# Side-chain substitutions in a minibinder against a polyketide cyclase family protein

The surface covered by this binder was a largely hydrophobic stretch of β-strands, bordered by glycine-containing loops and by a helix bearing polar and charged side chains. It belonged to a protein of the polyketide cyclase / dehydrase and lipid transport family, and the binder was a helical miniprotein of 67 residues. All structures here were computed, and every change in binding was a prediction rather than a measurement.

Target sequence: MTVMPTRVIHLSIERNWRDVYAFAKRPENMASWASGLAADLRAEGEDWIGDGGPVGTIRVRFAPDNDFGVIDHRVTLENGLSMDNALRIIPNGDGAEVLFTLLRQPGTDDAAHETDAAHVLKDLQSLKAIMERSASGRRPLPPIGGLLNDQENTDHR

Starting binder: SMTRAEMLALLQVLLDRAKELERQIKDIEENGGGAGDQRYLKRLKADLRETRFEFRLALIMLVNVED

Predicted complex (target, then binder):
């Protein structure tokens, strides 16, 4: 029996968790922020099909809609090999916590695992940016002299 | 099926490509600003995304490779 090393990649999003779930669960939206999926997923029955480049066509099956923030999905290659991605959105105060459980793949070294973790973190940061920007129906307050404008990329985006 | 050595080589190629794309993107973002730079930057970012995607798929292939 073998248990691989694990990391939980996570971050907080200042947006209601049900809104984050509703956006992130849609395969067509997930492809826009998650580099772990093909950019041009196409629906085919209960699956989504993408171009995996050198590894060929990929097939993705998502968890059905649920009340628990589960967006787990399985990526399957043409040769039948697959990987399960455990992605969860949960309430955190008035906002959300997004969690991705990253299992080290058998046969990879620590450097590959850390690279994978860095890529997943960048994906979650992209989701955070999307969700926190799109929540605003409000205009920013008028500037107060010089402004606390070390707010990079916080201008109304 | 691909050998373990071939899969590790693929992972290394994809990693090196991602690092090079990141370097080129950083250079343009710090020094560029013209319309041609913007189109090129969009292509580089798309290529980087695709490279990271392929890296993750290659990890799947290692699950069952021969030694």
């Amino acid at each position: 029996m073998t248990v691989m090393p694990t990391r939980v990649i996570h971050l907080s999003i200042e947006r209601n968790w049900r809104d984050v779930y509703a956006f992130a669960k849609r395969p067509e939206n997930m492809a826009s922020w998650a580099s772990g999926l093909a950019a041009d997923l196409r629906a085919e029955g209960e699956d989504w099909i993408g171009d995996g480049g050198p590894v060929g066509t990929i097939r993705v099956r998502f968890a059905p809609d649920n009340d628990f923030g589960v967006i787990d999905h399985r990526v399957t290659l043409e040769n039948g090999l697959s990987m399960d991605n455990a992605l969860r959105i949960i309430p955190n105060g008035d906002g959300a916590e997004v969690l991705f459980t990253l299992l080290r793949q058998p046969g990879t070294d620590d450097a590959a695992h850390e690279t994978d973790a860095a890529h997943v973190l960048k994906d979650l940061q992209s989701l955070k940016a999307i969700m926190e920007r799109s929540a605003s129906g409000r205009r920013p307050l008028p500037p107060i002299g010089g402004l606390l404008n070390d707010q990079e990329n916080t201008d109304h985006r | 099926s691909m050998t373990r050595a071939e899969m590790l080589a693929l992972l290394q190629v994809l990693l090196d490509r991602a690092k090079e794309l990141e370097r080129q993107i950083k250079d343009i973002e710090e020094n560029g600003g013209g319309a041609g730079d913007q189109r090129y930057l969009k292509r580089l970012k798309a290529d980087l995304r695709e490279t990271r995607f392929e890296f993750r798929l290659a990890l799947i292939m290692l699950v069952n490779v021969e030694d």

Helix 2 of the binder supplied nearly the whole starting interface. Its Phe53, Leu57, Ile60 and Met61 lay against the target's strands and neighbouring loops, while Arg49 and Arg56 made polar contacts. Each mutant was built on, and compared with, the best design up to that point, called the parent sequence.

## Leu57 to Tyr

Binder Leu57, which rested on target Gly52, Val55 and Ile58, was replaced by tyrosine. The result was a predicted loss. The mutant could not be placed reliably on the target, so crowding by the larger ring was only a plausible explanation.

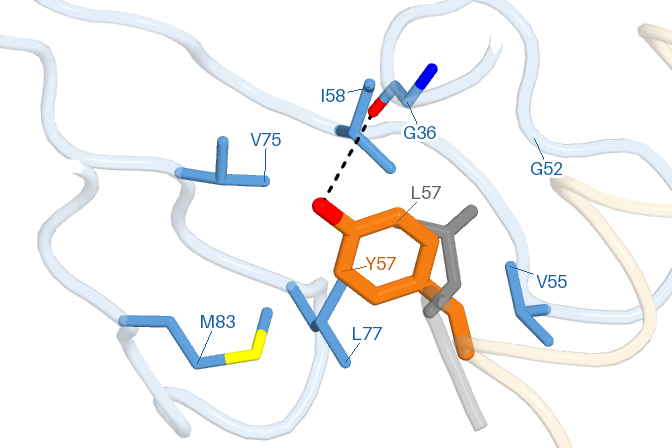
Leu57 to Tyr, with the old side chain gray, the new one orange, and target residues including Gly52, Val55 and Ile58 blue. These views use one predicted model apiece and draw its polar contacts as dashes; the description keeps to bonds found in a majority of the models.

## Leu57 to Ile

The same leucine, against target Gly52, Val55 and Ile58, became isoleucine. This was expected to hurt, and leucine stayed. Ile57 kept Val55 and Ile58 but lost Gly52, and binder Phe53 came away from target Gly36. Branching closer to the backbone probably fitted this space less well.

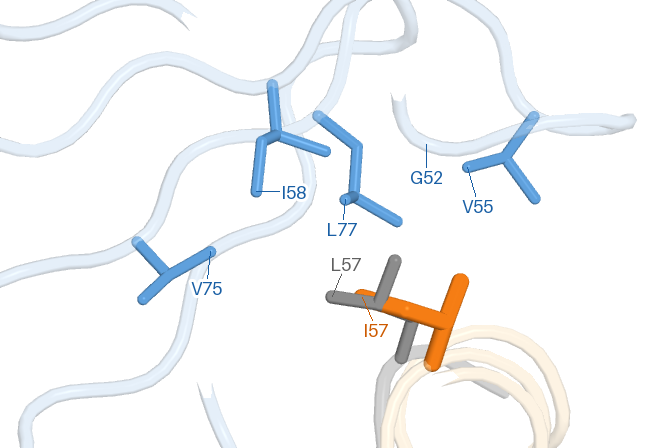
Leu57 to Ile beside target Gly52, Val55 and Ile58.

## Leu62 to Met

Near the end of helix 2, binder Leu62 touched target Thr108 and was changed to methionine. The modelled interface improved, and this mutant became the parent sequence. Met62 reached both Gly107 and Thr108, while binder Val63 gained contact with target Leu81 and Pro106. A flexible, unbranched chain may have let the helix end settle against the loop.

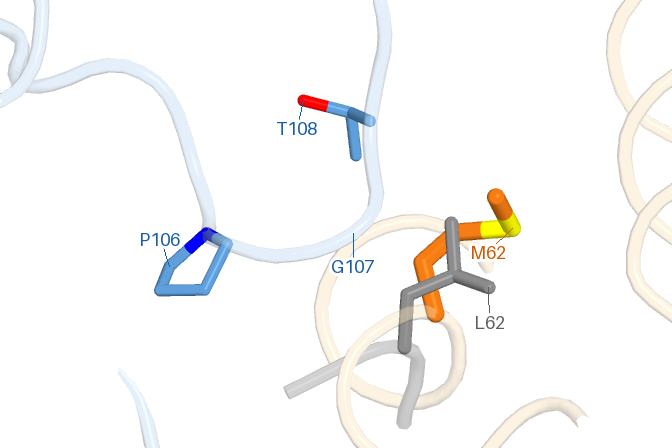
Leu62 to Met at target Pro106, Gly107 and Thr108.

## Arg49 to Trp and Met62 to Asp

This mutant put tryptophan at binder position 49 and aspartate at 62. Arg49 had hydrogen-bonded to the target backbone at Ala31, Ala34 and Leu37, and Met62 had lain along target Gly107 and Thr108. The pair gave a large predicted loss and was dropped. No dependable binding geometry emerged. Tryptophan cannot reproduce arginine's spread of hydrogen-bond donors, and aspartate is costly to shield from water, so either could have been responsible.

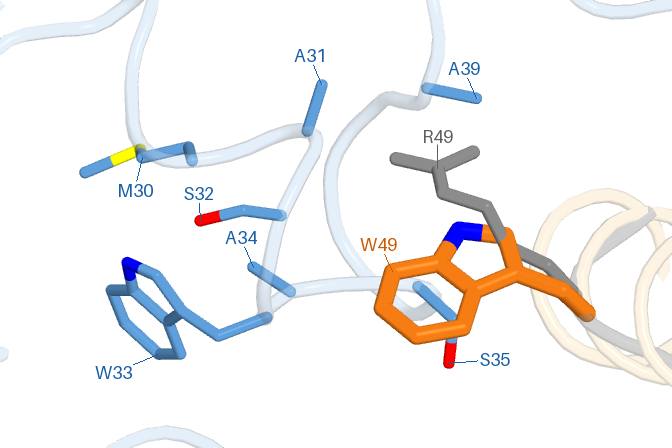
Arg49 to Trp near target Ala31, Ala34, Ser35 and Ala39.

## Leu57 to Tyr in the Met62 background

Tyrosine replaced binder Leu57, which in this parent sequence touched target Gly52 and Val55. The modelled interface deteriorated sharply, and leucine was retained. The binder's placement was too uncertain to read contacts from, but the methionine farther along the helix had apparently made no room for the ring.

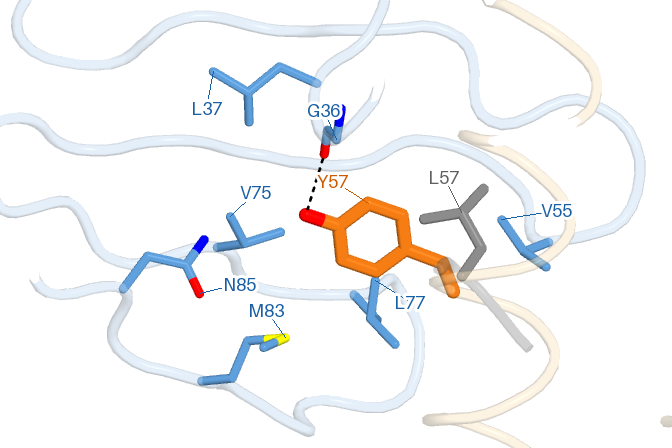
Leu57 to Tyr among target Gly36, Val55, Val75 and Leu77.

## Glu54 to Phe

Binder Glu54, which had no persistent target contact in the parent sequence, became phenylalanine. A predicted gain followed, and Phe54 was carried forward. The ring lay against target Pro54, although binder Leu57 lost its contact with target Val55. Aromatic faces pair well with proline rings, which probably explained the benefit.

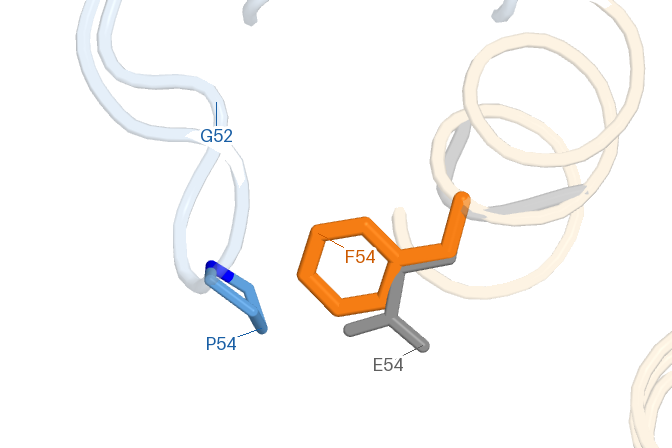
Binder Glu54 to Phe next to target Gly52 and Pro54.

## Leu57 to Tyr in the Phe54, Met62 background

Binder Leu57, now touching only target Gly52, was exchanged for tyrosine. The substitution was expected to hurt badly and was not kept. Once more the model gave no trustworthy arrangement of the complex. Sparse contacts around the leucine evidently did not mean there was space for something larger.

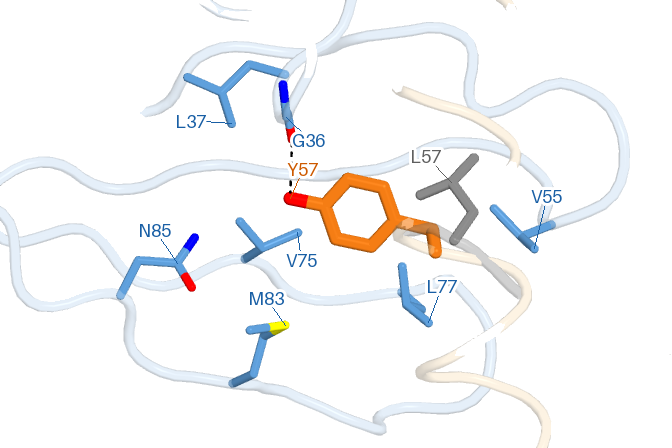
Leu57 to Tyr with target Gly36, Leu37, Val75 and Met83.

## Phe53 to Val

Valine replaced binder Phe53, whose ring sat among target Gly36, Leu37, Ala38, Gly52 and Ile58. The predicted loss was large, so the parent sequence stood. Val53 reached only Leu37, and binder Arg49 lost its hydrogen bonds to the backbone of target Ala34 and Leu37. New contacts elsewhere did not compensate. Valine probably left the ring's space underfilled, and it is also a poor helix former.

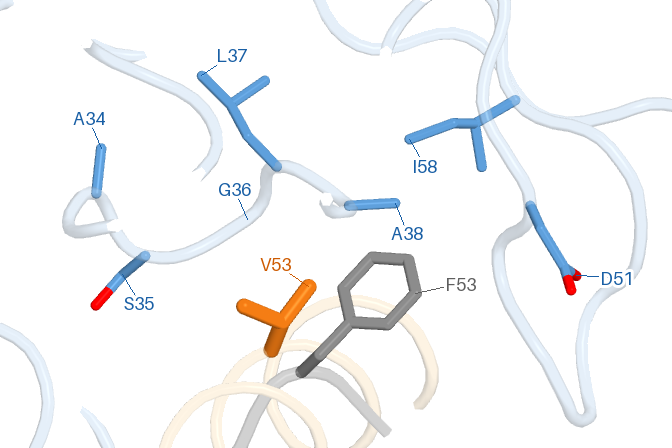
Phe53 to Val beside target Gly36, Leu37, Ala38 and Ile58.

## Ile60 to Trp

Binder Ile60, seated on target Leu77, Leu81, Ser82 and Met83, was changed to tryptophan. The modelled interface deteriorated greatly, and isoleucine stayed. The indole kept Met83 but traded the others for target Val75, Asn85 and Gln105, while binder Arg49 again lost hydrogen bonds. The ring seemed too bulky for the aliphatic patch and was displaced toward more polar neighbours.

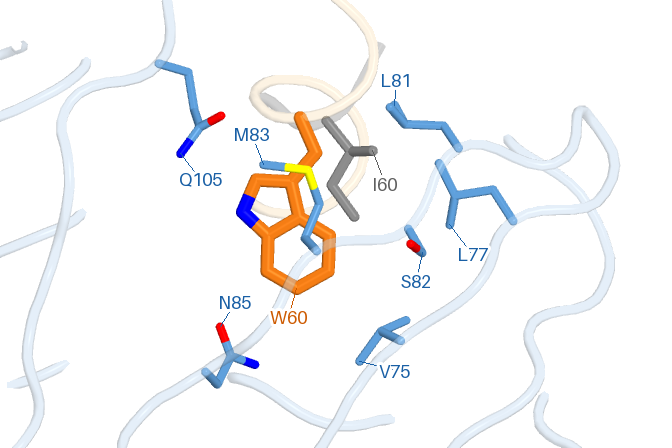
Ile60 to Trp among target Val75, Leu77, Leu81, Met83, Asn85 and Gln105.

## Met62 to Tyr

Tyrosine took the place of binder Met62, which lay along target Gly107 and Thr108. This brought a large predicted loss and was discarded. Tyr62 found no lasting contact and the binder shifted, with its Arg4 and Arg49 both losing hydrogen bonds to the target backbone. A rigid ring presumably could not follow the loop as methionine had.

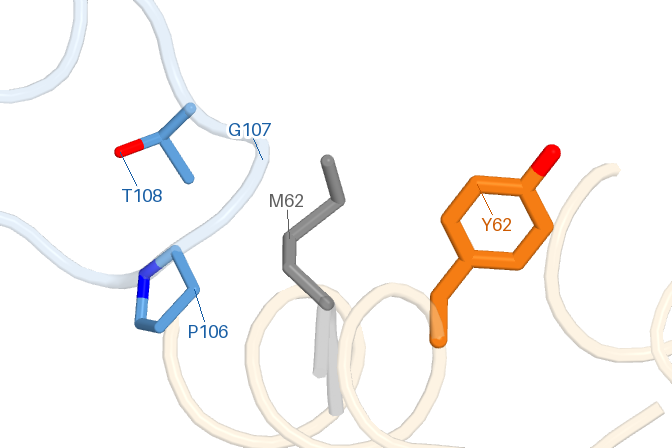
Met62 to Tyr at target Pro106, Gly107 and Thr108.

## Phe53 to Gly and Leu57 to Tyr

Here binder Phe53 became glycine and Leu57 became tyrosine. The phenylalanine had touched target Gly36, Leu37, Ala38, Gly52 and Ile58, and the leucine only Gly52. Together the substitutions were expected to help, and both entered the parent sequence.

Gly53 merely grazed target Ser35 and Gly36, while Tyr57 settled against target Gly36, Ile58 and Val75, taking over part of the phenylalanine's site. Binder Leu10 gained contact with target Pro54. Binder Arg49 gave up its hydrogen bonds to target Ala34 and Leu37 and met Ser32 and Trp33 instead.

Positions 53 and 57 lie one turn apart on the same helical face. Since Tyr57 had been a predicted loss whenever Phe53 was present, the rings probably competed for space, which glycine freed. Glycine was never tried alone, so there was no evidence that it helped by itself.

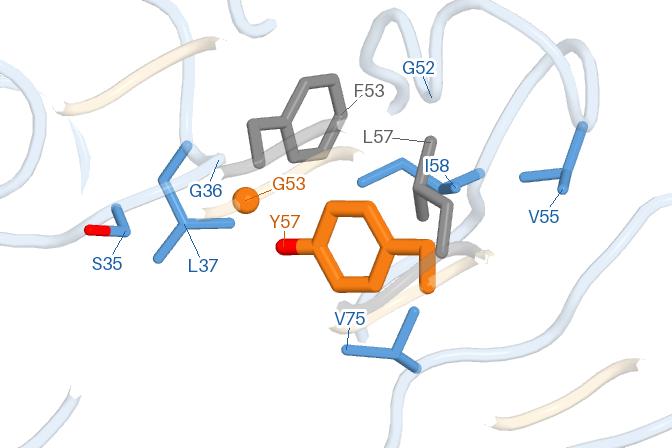
Phe53 to Gly and Leu57 to Tyr with target Ser35, Gly36, Ile58 and Val75.

## Arg4 to Ser and Val63 to Tyr

Binder Arg4, on helix 1, was changed to serine, and Val63 to tyrosine. The arginine had hydrogen-bonded to the backbone of target Gly107. The valine had touched target Leu81 and Pro106, with a main-chain hydrogen bond to the latter. The modelled interface deteriorated severely, and neither substitution was kept. Ser4 made no stable contact, and Tyr63 only brushed Pro106. Both probably loosened the hold on the same loop, though their shares could not be separated.

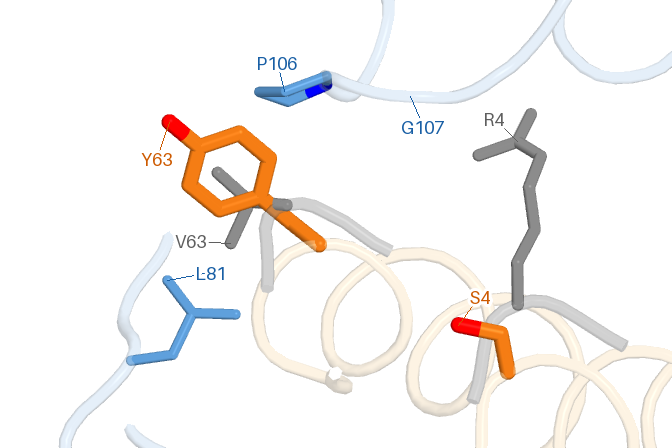
Arg4 to Ser and Val63 to Tyr with target Leu81, Pro106 and Gly107.

## Met61 to Leu

Binder Met61, in contact with target Leu77, became leucine. Predicted binding was essentially unchanged, and methionine remained. Leu61 kept Leu77 and added target Val55, suggesting that either medium-sized hydrophobic side chain could cover this spot.

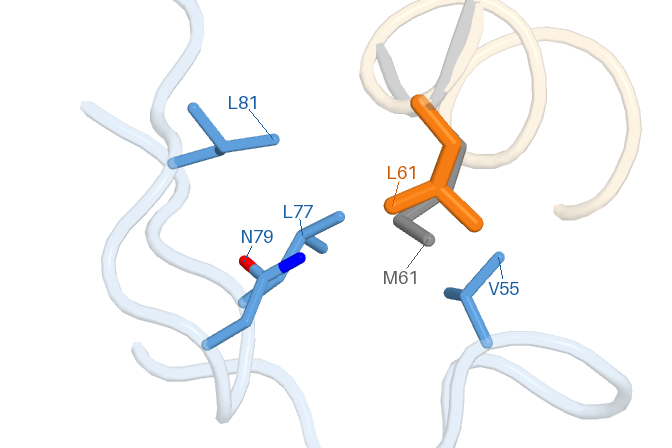
Met61 to Leu near target Val55, Leu77, Asn79 and Leu81.

## Glu50 to Gln

Glutamine replaced binder Glu50, whose negative charge sat close to that of target Asp51. The substitution was expected to be neutral and was not adopted. Gln50 made only glancing contact with target Gly36. The repulsion it removed may have been weak, perhaps because water screened it.

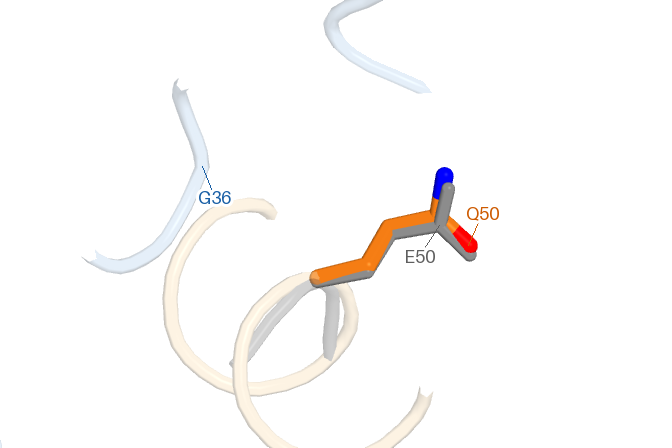
Glu50 to Gln beside target Gly36.

## Gly53 to His

Binder Gly53, lightly touching target Ser35 and Gly36, was changed to histidine. A large predicted loss resulted, and glycine stayed. The complex could not be modelled with confidence, but the outcome fitted the idea that a ring at binder position 53 competed with Tyr57.

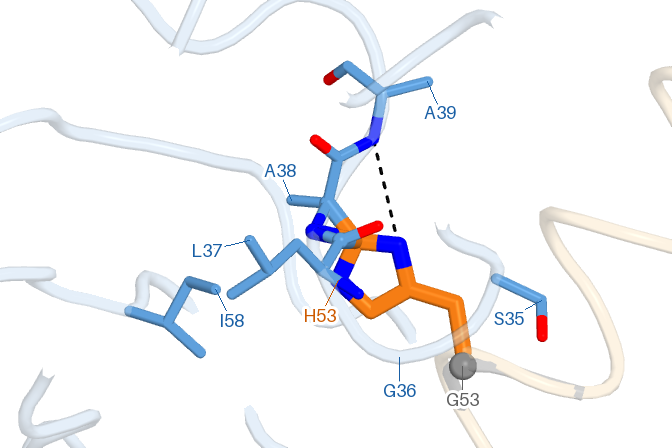
Gly53 to His among target Ser35, Gly36, Leu37 and Ile58.

## Arg56 to Tyr

Tyrosine replaced binder Arg56, which leaned on target Met83, hydrogen-bonded to Asn85 and formed a salt bridge with Asp116. This was expected to hurt greatly, and arginine was retained. Tyr56 touched target Met83, Gln105 and Asp116 but made neither polar interaction, and binder Arg4 and Arg49 lost hydrogen bonds as well. Covering the aspartate without a countercharge was probably costly.

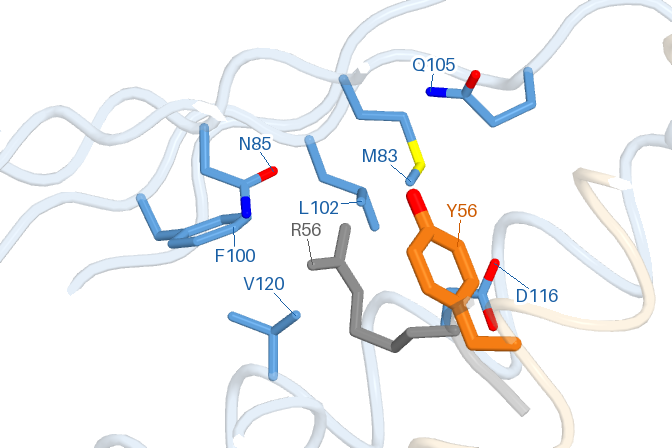
Arg56 to Tyr with target Met83, Asn85, Gln105 and Asp116.

## Arg49 to Val

Binder Arg49 became valine. In the parent sequence it had hydrogen-bonded to the backbone of target Ala31, touched Ser32 and Trp33, and made a main-chain hydrogen bond with Gly36. The modelled interface deteriorated, so the substitution was left behind. Val49 touched target Ser35 and Ala38 but made no hydrogen bonds, and that nonpolar contact was apparently an inadequate replacement.

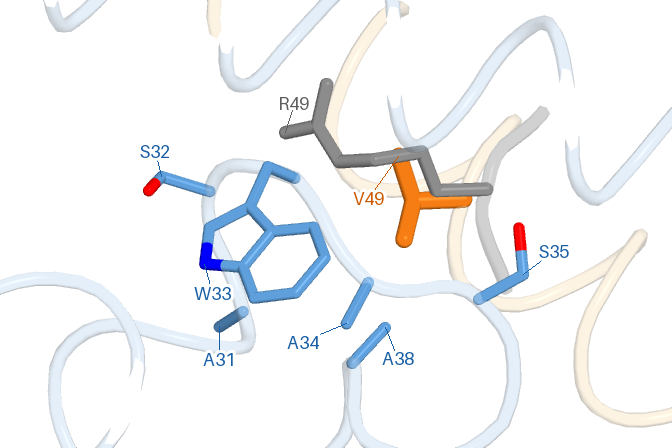
Arg49 to Val near target Ala31, Ser32, Trp33, Ser35 and Ala38.

## The design with Gly53, Phe54, Tyr57 and Met62

The best design overall carried Phe53 to Gly, Glu54 to Phe, Leu57 to Tyr and Leu62 to Met. It showed a large predicted gain over the starting binder, and its interface was modelled with confidence.

Final binder: SMTRAEMLALLQVLLDRAKELERQIKDIEENGGGAGDQRYLKRLKADLRETRGFFRYALIMMVNVED

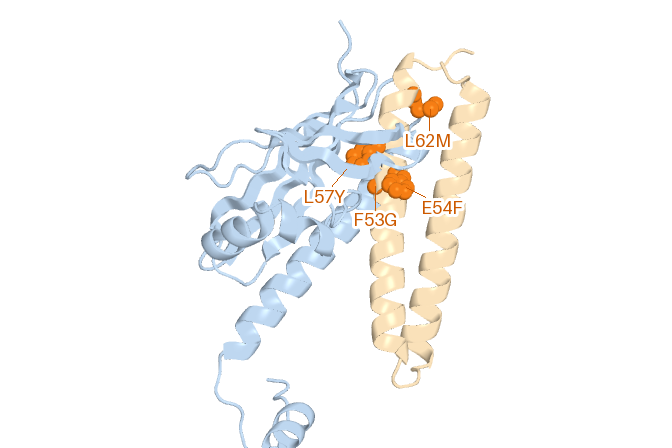
The final complex, with the target pale blue, the binder pale orange and side chains that differ from the start shown as orange spheres.

## What the predictions favoured on this target

The predictions favoured a helix with a closely fitted hydrophobic face. At its centre were binder Tyr57, against target Gly36, Ile58 and Val75, and binder Ile60, on the patch formed by target Leu77, Leu81 and Met83. Tyrosine was favoured only with glycine at binder position 53, whereas alongside Leu57 that position did better with phenylalanine than with valine. At the edges, the models preferred an aromatic ring at binder position 54 against target Pro54, and a flexible methionine at 62 along target Gly107 and Thr108. Binder position 61 accepted methionine or leucine, and 50 glutamate or glutamine.

Around that core, the models favoured arginine at binder position 56, paired with target Asp116 and Asn85, and at 49, reaching the target backbone near Ala31. Binder Arg4 and Val63 also appeared worth keeping, although they were only changed together. The choices to avoid were losing the arginines' polar contacts, putting bulky aromatics at binder position 60 or 62, using isoleucine in place of leucine at 57, and placing rings at both 53 and 57.